# Replacing residues in a nanobody against an IclR-ED domain

The target was an IclR-ED domain-containing protein from Actinomycetes.

Target sequence: MPAHCTSTGKALLAMLTDDELHLLYPDERLIQLTPHSLGTRTELLDAVRTIRSRGFASSKEENEEGVASLAVALASTRSPRLAVNASLPLSRMSSATEQDILTRLVAAAEEIDHLLL

Starting nanobody, numbered sequentially along the chain: QVQLQESGGGLVQAGGSLRLSCAASGRTSGLIAMGWFRKAPGKEREFVAAIVFFPPKTYYADSVKGRFAFSRDNAKNTVYLQMNSLKPEDTAVYYCVAIDELYLSLGVRALTSYWGQGTQVTVSS

Here is the predicted structure of the unmutated complex.
């Protein structure tokens, strides 16, 4: 599964530097799994910038039609960069559901992060 | 964990050649890309060349195309950068970089970068 097509992958990509992203995506054109997948490195860098600013990644149908997901990367730098995610049918994603999932994902990420210390 | 060791840097006259190598050791089965960056004093770090592994393909910065050739020896977990027709502008510390991807469990994924210590290339006019 290409990292730029998933919320988990994009959350992890946002933890890399722009140089490291250039290494992974040296071609401007990206493989797309659906019409909703990011199709260019420019689009990916814009998405990564948003993820860095807001603290989470989202995907709406980018790896599978009808599926939405959210992901949060762990803050730990002592181990491999990790992310946790949640997926659900797109029809069930509302603003209230999104916020509830994000709260739970952040709590899960913090708990896992402490266990890795 | 992956460790990277660069070698092959040095002093060379303009027009000359050098071959850099970067040996990867440790758990290398998860590597999905390797490449080279360079950092000259007073300049931002600059992409030089990369190989992505799946499918295998090499890429070059425009400033080095036609002069540099990237290659890989899978048996030794080593990548090489053949640098020909060197110019004073190629003077920099060259860093090897590798990206590792690991799937730990459903909903947990790891992505790690490793950087070498750097090797100095100096091109005199």
């Amino acid at each position: 599964m290409p990292a730029h097509c998933t919320s988990t992958g994009k959350a992890l990509l946002a933890m890399l530097t722009d140089d490291e992203l250039h290494l992974l995506y040296p071609d401007e054109r990206l493989i797309q799994l659906t019409p909703h997948s990011l199709g260019t490195r420019t689009e990916l860098l814009d998405a990564v910038r948003t993820i860095r600013s807001r603290g989470f990644a989202s995907s709406k149908e980018e790896n599978e039609e009808g599926v939405a997901s959210l992901a949060v990367a762990l803050a730990s730098t002592r181990s491999p960069r990790l992310a946790v995610n949640a997926s659900l049918p797109l029809s069930r994603m509302s603003s209230a559901t999104e916020q509830d999932i994000l709260t739970r994902l952040v709590a899960a990420a913090e708990e896992i992060d402490h266990l890795l210390l | 964990q992956v460790q990277l060791q660069e070698s092959g840097g040095g002093l060379v006259q303009a027009g000359g050649s050098l071959r850099l190598s970067c040996a990867a050791s440790g758990r290398t089965s998860g590597l999905i890309a390797m490449g080279w960056f360079r950092k000259a004093p007073g300049k931002e770090r600059e992409f030089v060349a990369a190989i992505v592994f799946f499918p295998p393909k090499t890429y070059y910065a425009d400033s080095v195309k036609g002069r540099f050739a990237f290659s890989r020896d899978n048996a030794k977990n080593t990548v090489y950068l053949q640098m020909n027709s060197l110019k004073p502008e190629d003077t920099a510390v060259y860093y090897c970089v590798a990206i590792d991807e690991l799937y730990l469990s459903l909903g947990v994924r790891a992505l790690t970068s490793y950087w070498g210590q750097g090797t100095q290339v100096t091109v005199s006019s």

All structures and binding effects described here came from computation, not from measurement.

## CDR3 and the target's strands

The first variant changed the binder's Leu106 to Thr, and its predicted binding was on par with that of the starting design. Neither side chain at this CDR3 position kept a steady hold on the target. Nearby, the binder's Arg109 lost its packing against target Thr8 and its backbone hydrogen bond with Ala83, with no evident cost. The starting design remained the running best.

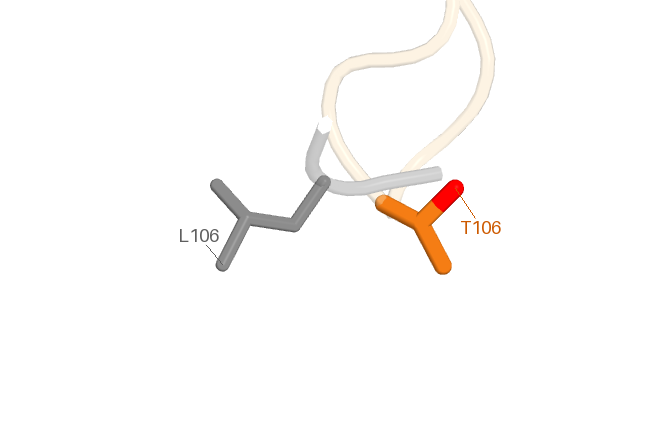
Binder Leu106 to Thr, with no target residue near enough to draw; close-ups show the old side chain in gray, the new one in orange and target residues in blue. Dashes in these pictures mark polar contacts in a single prediction; the text goes by what most predictions agree on, which may be fewer bonds.

With Gly107 changed to Asn in CDR3, the binder's predicted affinity moved upward. Glycine had only grazed the target's strand at Ala83, Val84 and Asn85. Asparagine made a backbone-to-backbone hydrogen bond with Asn85 and also bonded to that residue's side chain. An amide can both donate and accept hydrogen bonds, which probably helped fasten the loop to the strand. This variant became the running best.

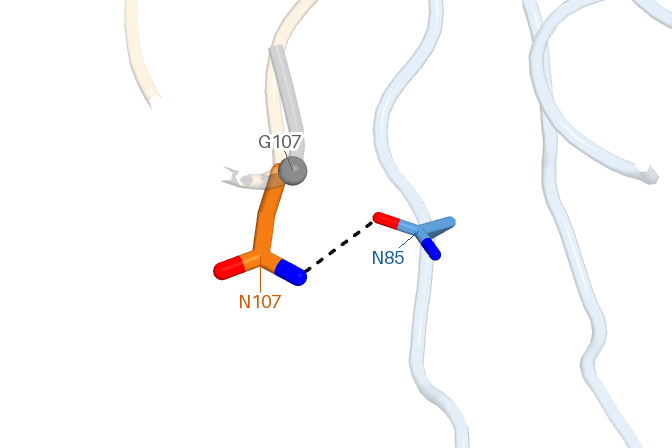
Binder Gly107 to Asn, beside target Asn85.

Carrying Tyr59 to Leu in CDR2 and Arg109 to Val in CDR3, the binder was predicted to be severely impaired. Tyr59 had rested on target Pro26 and Asp27, hydrogen-bonding to the latter. In the running best, Arg109 bonded to Thr6 and the backbones of Met1 and Ala83, and lay against Thr8 and Leu12. The variant could not be placed reliably on the target, so its new contacts were unknown. Two separate patches had changed at once, and neither replacement could be singled out. Both were dropped.

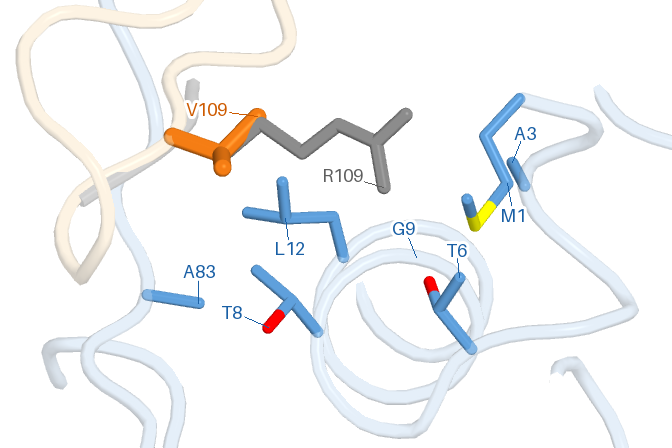
Binder Arg109 to Val, with target Met1, Ala3, Thr6, Thr8, Gly9, Leu12 and Ala83.

Introducing Ala50 to Pro in CDR2 along with Arg109 to Trp lowered computed binding. Proline kept alanine's contact with target Leu23 and added Pro26. Tryptophan covered Ala3, Thr8, Gly9 and Leu12 and retained the Ala83 backbone bond, but gave up the bonds to Met1 and Thr6. The added packing did not pay off, perhaps because proline strained the backbone or the large ring fitted poorly. The pair was discarded.

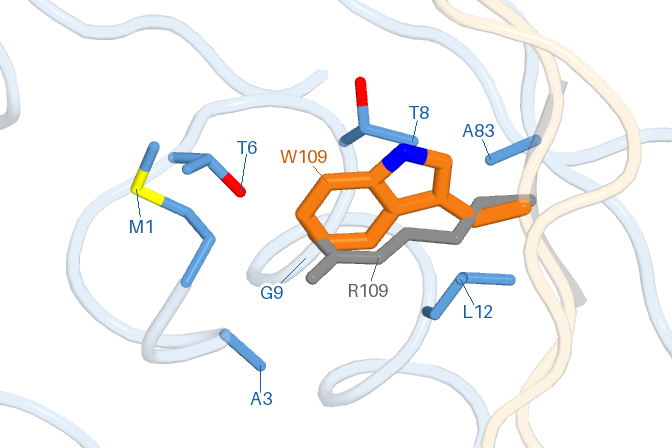
Binder Arg109 to Trp, with target Met1, Ala3, Thr6, Thr8, Gly9, Leu12 and Ala83.

Arg109 to Tyr, made alone, weakened the predicted interaction. Tyrosine lay against target Thr8, Gly9 and Leu12 and preserved the Ala83 backbone bond, while the bonds to Met1 and Thr6 again disappeared. This variant isolated position 109 and suggested that a rigid aromatic ring suited the spot less well than a flexible arginine. It was not kept.

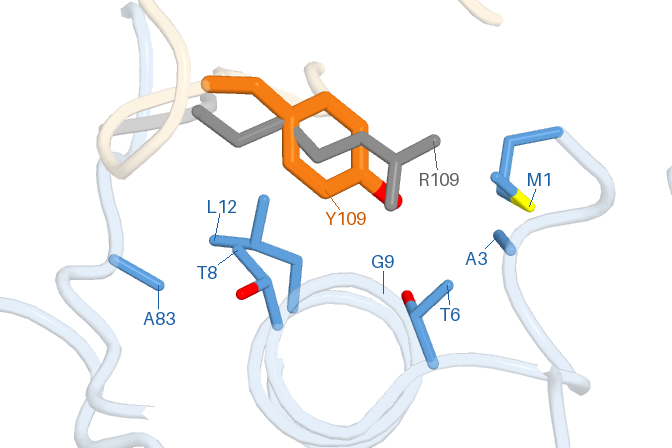
Binder Arg109 to Tyr, with target Met1, Ala3, Thr6, Thr8, Gly9, Leu12 and Ala83.

Asn107 to Leu left the nanobody a weaker binder in the predictions. Both hydrogen bonds with target Asn85 vanished, and leucine merely brushed the strand, as glycine had. Leucine is close to asparagine in size, so the comparison pointed to polar chemistry as the useful feature here. Asn107 stayed.

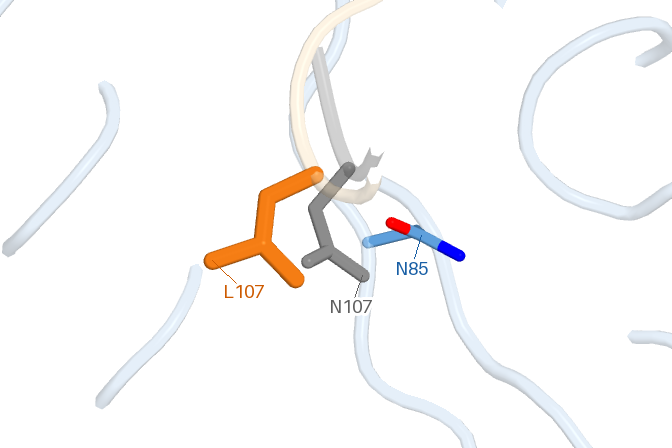
Binder Asn107 to Leu, beside target Asn85.

## Around the target's helices

The next variant combined Gly35 to Arg in CDR1 with Ser113 to Gln in CDR3, and its predicted binding was far weaker than that of the running best. Gly35 had sat just within reach of target Leu23, while Ser113 had touched and hydrogen-bonded to Glu20. No dependable bound arrangement emerged. Both replacements enlarged small residues, so crowding was plausible, though the blame could not be divided. Neither was retained.

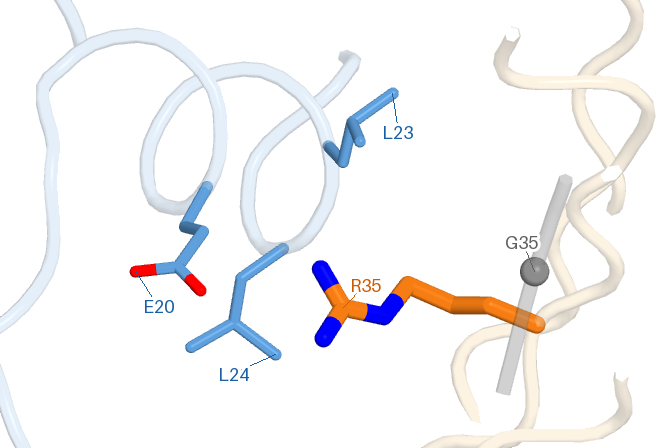
Binder Gly35 to Arg, with target Glu20, Leu23 and Leu24.

Under Ala110 to Ile and Ser113 to Tyr, both in CDR3, computed affinity fell sharply. Alanine had fitted against target Pro80, and serine against Glu20. Again the position of the binder became uncertain. Two variants that enlarged Ser113 had now fared badly, hinting at limited room, but each had included a second replacement. The running best stood.

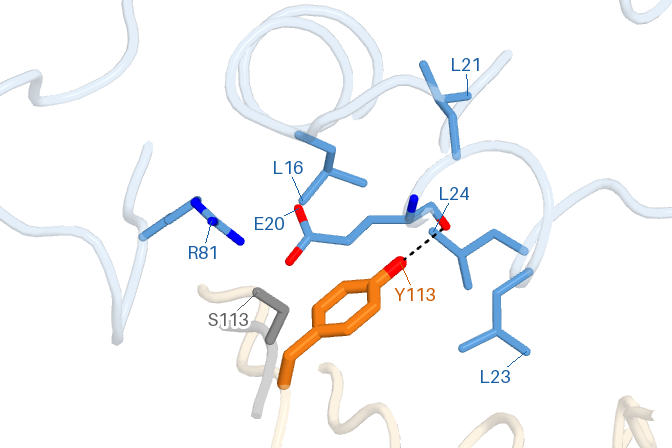
Binder Ser113 to Tyr, with target Leu16, Glu20, Leu21, Leu23, Leu24 and Arg81.

With Ile99 to Trp and Tyr103 to Val in CDR3, the binder was heavily impaired in modelled binding. Ile99 had nestled against target Glu20, Leu23 and Leu24, whereas Tyr103 had scarcely reached Met1. The variant gave no trustworthy complex to inspect. Forcing tryptophan into an already packed site seemed the likelier problem, although the pairing could not prove it. Both were abandoned.

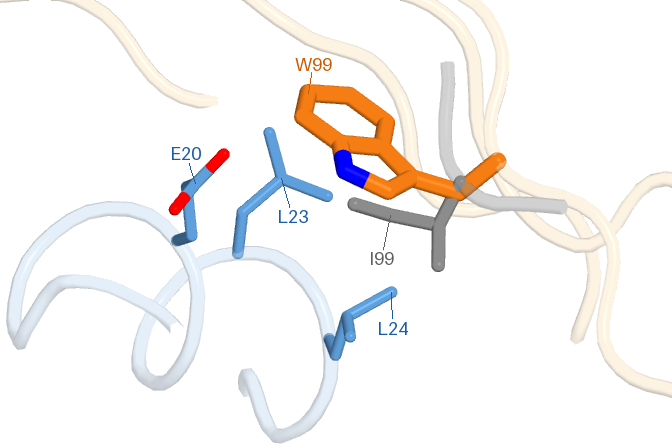
Binder Ile99 to Trp, with target Glu20, Leu23 and Leu24.

Introducing Val52 to Arg in CDR2 and Tyr103 to Thr left predicted binding essentially intact. Valine had lightly touched target Leu23 and Leu24, and arginine only skimmed Leu24. Threonine lost tyrosine's faint contact with Met1, and the binder's Arg109 let go of Met1 and Leu12. Apparently these contacts contributed little in this design. The running best did not change.

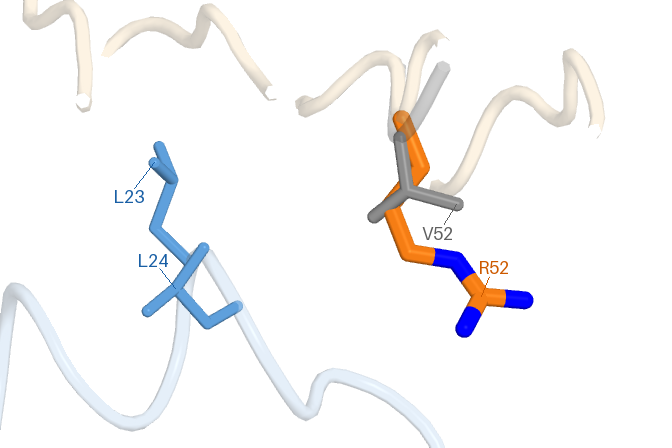
Binder Val52 to Arg, with target Leu23 and Leu24.

Val52 to His, together with Leu111 to Ile in CDR3, strengthened the computed interaction. Where valine had made only glancing contact, histidine hydrogen-bonded to the backbones of target Leu23 and Leu24 and pressed against Leu24 and Pro26. Backbone carbonyls at the end of a helix often lack partners, which may have suited its ring. Isoleucine kept leucine's contact with Leu12, exchanged Leu13 for Leu16, and made a backbone bond with Arg81. The binder's Arg109 lost its bond to Met1. Either replacement could have supplied the gain, and both entered the running best.

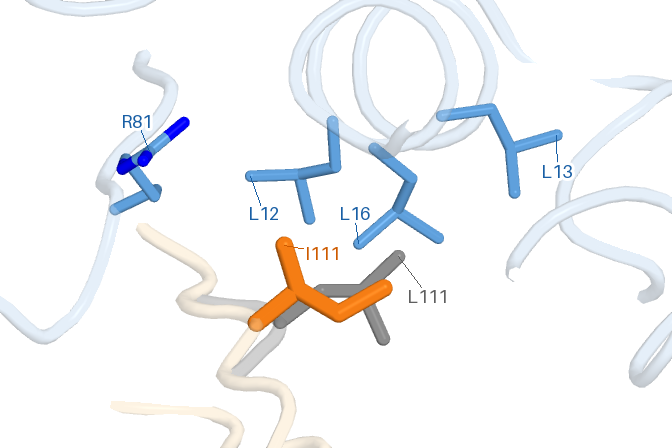
Binder Leu111 to Ile, with target Leu12, Leu13, Leu16 and Arg81.

## CDR3 and the target's N-terminal region

Phe54 to Asn in CDR2, paired with Arg109 to Ala, made the nanobody a stronger predicted binder. Position 54 had no lasting target contact before or after. Alanine surrendered arginine's bond to target Thr6 and its packing on Thr8, yet kept the backbone bond with Ala83. Meanwhile the binder's Leu106 and Asn107 gained hydrogen bonds involving backbone atoms with target Asn85. A small residue may have let the loop settle along the strand, though a contribution from Asn54 could not be excluded. Arginine's side-chain bonds were evidently dispensable, so their loss alone was unlikely to explain the earlier results at 109. Both replacements were carried forward.

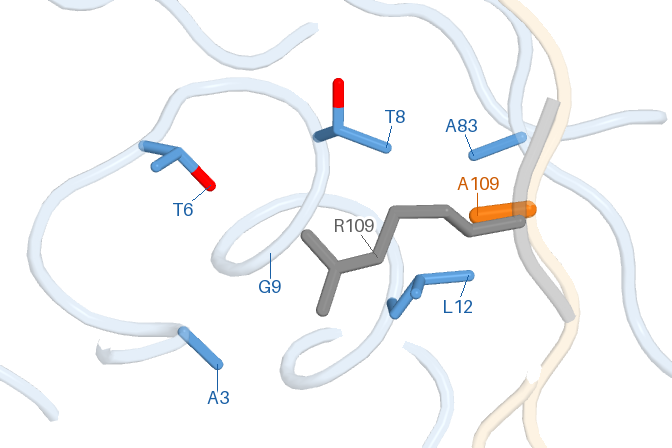
Binder Arg109 to Ala, with target Ala3, Thr6, Thr8, Gly9, Leu12 and Ala83.

A variant with Val108 to Tyr and Ala109 to Pro was predicted to bind more weakly than the running best. Valine had hardly touched the target's strand, and tyrosine reached target Ile112 instead. Proline leaned on Thr8 and Leu12 but lost the Ala83 bond, consistent with its lack of a backbone NH. The binder's Leu106 and Asn107 each lost a backbone bond to Asn85, and its Ala50 slipped off Leu23. The strand pairing appeared to have loosened, and both replacements were set aside.

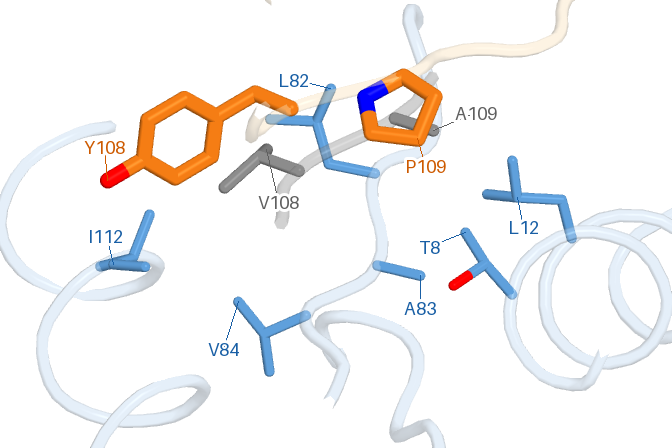
Binder Val108 to Tyr and Ala109 to Pro, with target Thr8, Leu12, Leu82, Ala83, Val84 and Ile112.

Under Glu101 to Phe in CDR3, predicted affinity rose steeply. Glutamate had only bordered target Ala3 and Leu12, whereas phenylalanine packed against both and against Gly9. This nonpolar patch probably welcomed a flat hydrophobic ring more than a charge. Elsewhere, the binder's Tyr103 came to rest on Met1 and bonded to its backbone, and its Lys57 formed a salt bridge with Asp27, although Asn107 lost one bond to Asn85. This became the running best.

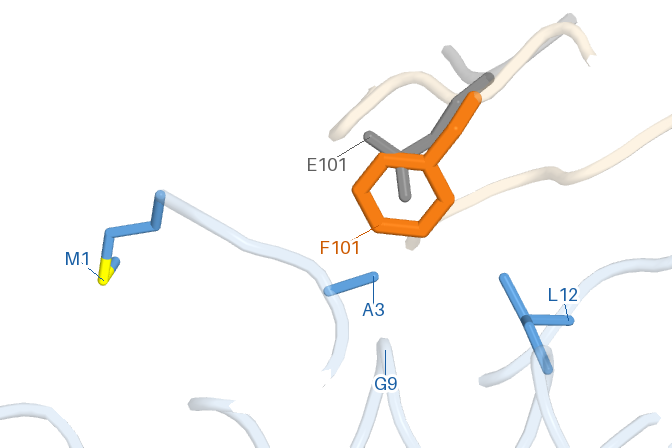
Binder Glu101 to Phe, with target Met1, Ala3, Gly9 and Leu12.

Carrying Phe101 to Trp, the binder was impaired in predicted binding. Tryptophan covered the same target residues, Ala3, Gly9 and Leu12, and the binder's Asn107 regained a bond to Asn85. However, its Tyr103 lost its packing on Met1 and its bonds to the backbones of Met1 and Pro2. The larger ring may have displaced this neighbor. Phe101 was retained.

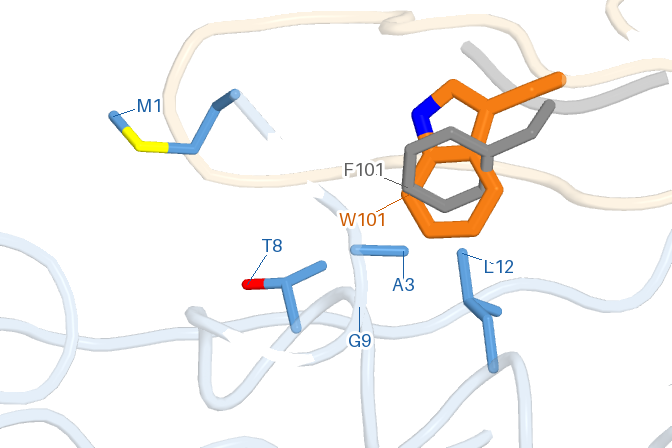
Binder Phe101 to Trp, with target Met1, Ala3, Thr8, Gly9 and Leu12.

## The interface as a whole

The best design overall carried Val52 to His, Phe54 to Asn, Glu101 to Phe, Gly107 to Asn, Arg109 to Ala and Leu111 to Ile. It was predicted to bind far better than the starting nanobody, with a confidently modelled interface.

Final sequence: QVQLQESGGGLVQAGGSLRLSCAASGRTSGLIAMGWFRKAPGKEREFVAAIHFNPPKTYYADSVKGRFAFSRDNAKNTVYLQMNSLKPEDTAVYYCVAIDFLYLSLNVAAITSYWGQGTQVTVSS

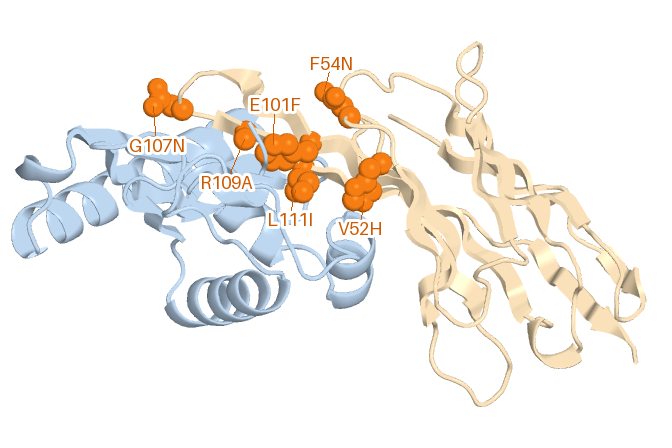
The whole final complex, with the target in pale blue, the binder in pale orange and side chains that differ from the start as orange spheres.

The predictions favored a CDR3 paired along the target's strand, with binder Asn107, Ala109 and Ile111 making backbone bonds to Asn85, Ala83 and Arg81. Position 107 did best with a polar amide, and 101 with a phenylalanine over target Ala3, Gly9 and Leu12. These two preferences were the clearest, since single replacements isolated them. A small residue at 109, an aliphatic one at 111 and a hydrogen-bonding histidine at 52 were favored as members of pairs.

Around target Leu23 and Leu24, the favored design kept hydrophobic binder residues Ile32, Phe37, Phe47, Val97 and Ile99. Polar partners met the target's acids: Arg45 for Asp19, Ser113 and Trp115 for Glu20, and Lys57 for Asp27, with Tyr59 packed alongside.

The predictions disfavored leucine at binder position 107, tryptophan at 101 and tyrosine at 109. With less certainty, because the replacements came in pairs, they also argued against valine, tryptophan or proline at 109, removing Tyr59, and adding bulk at 35, 99, 110 or 113.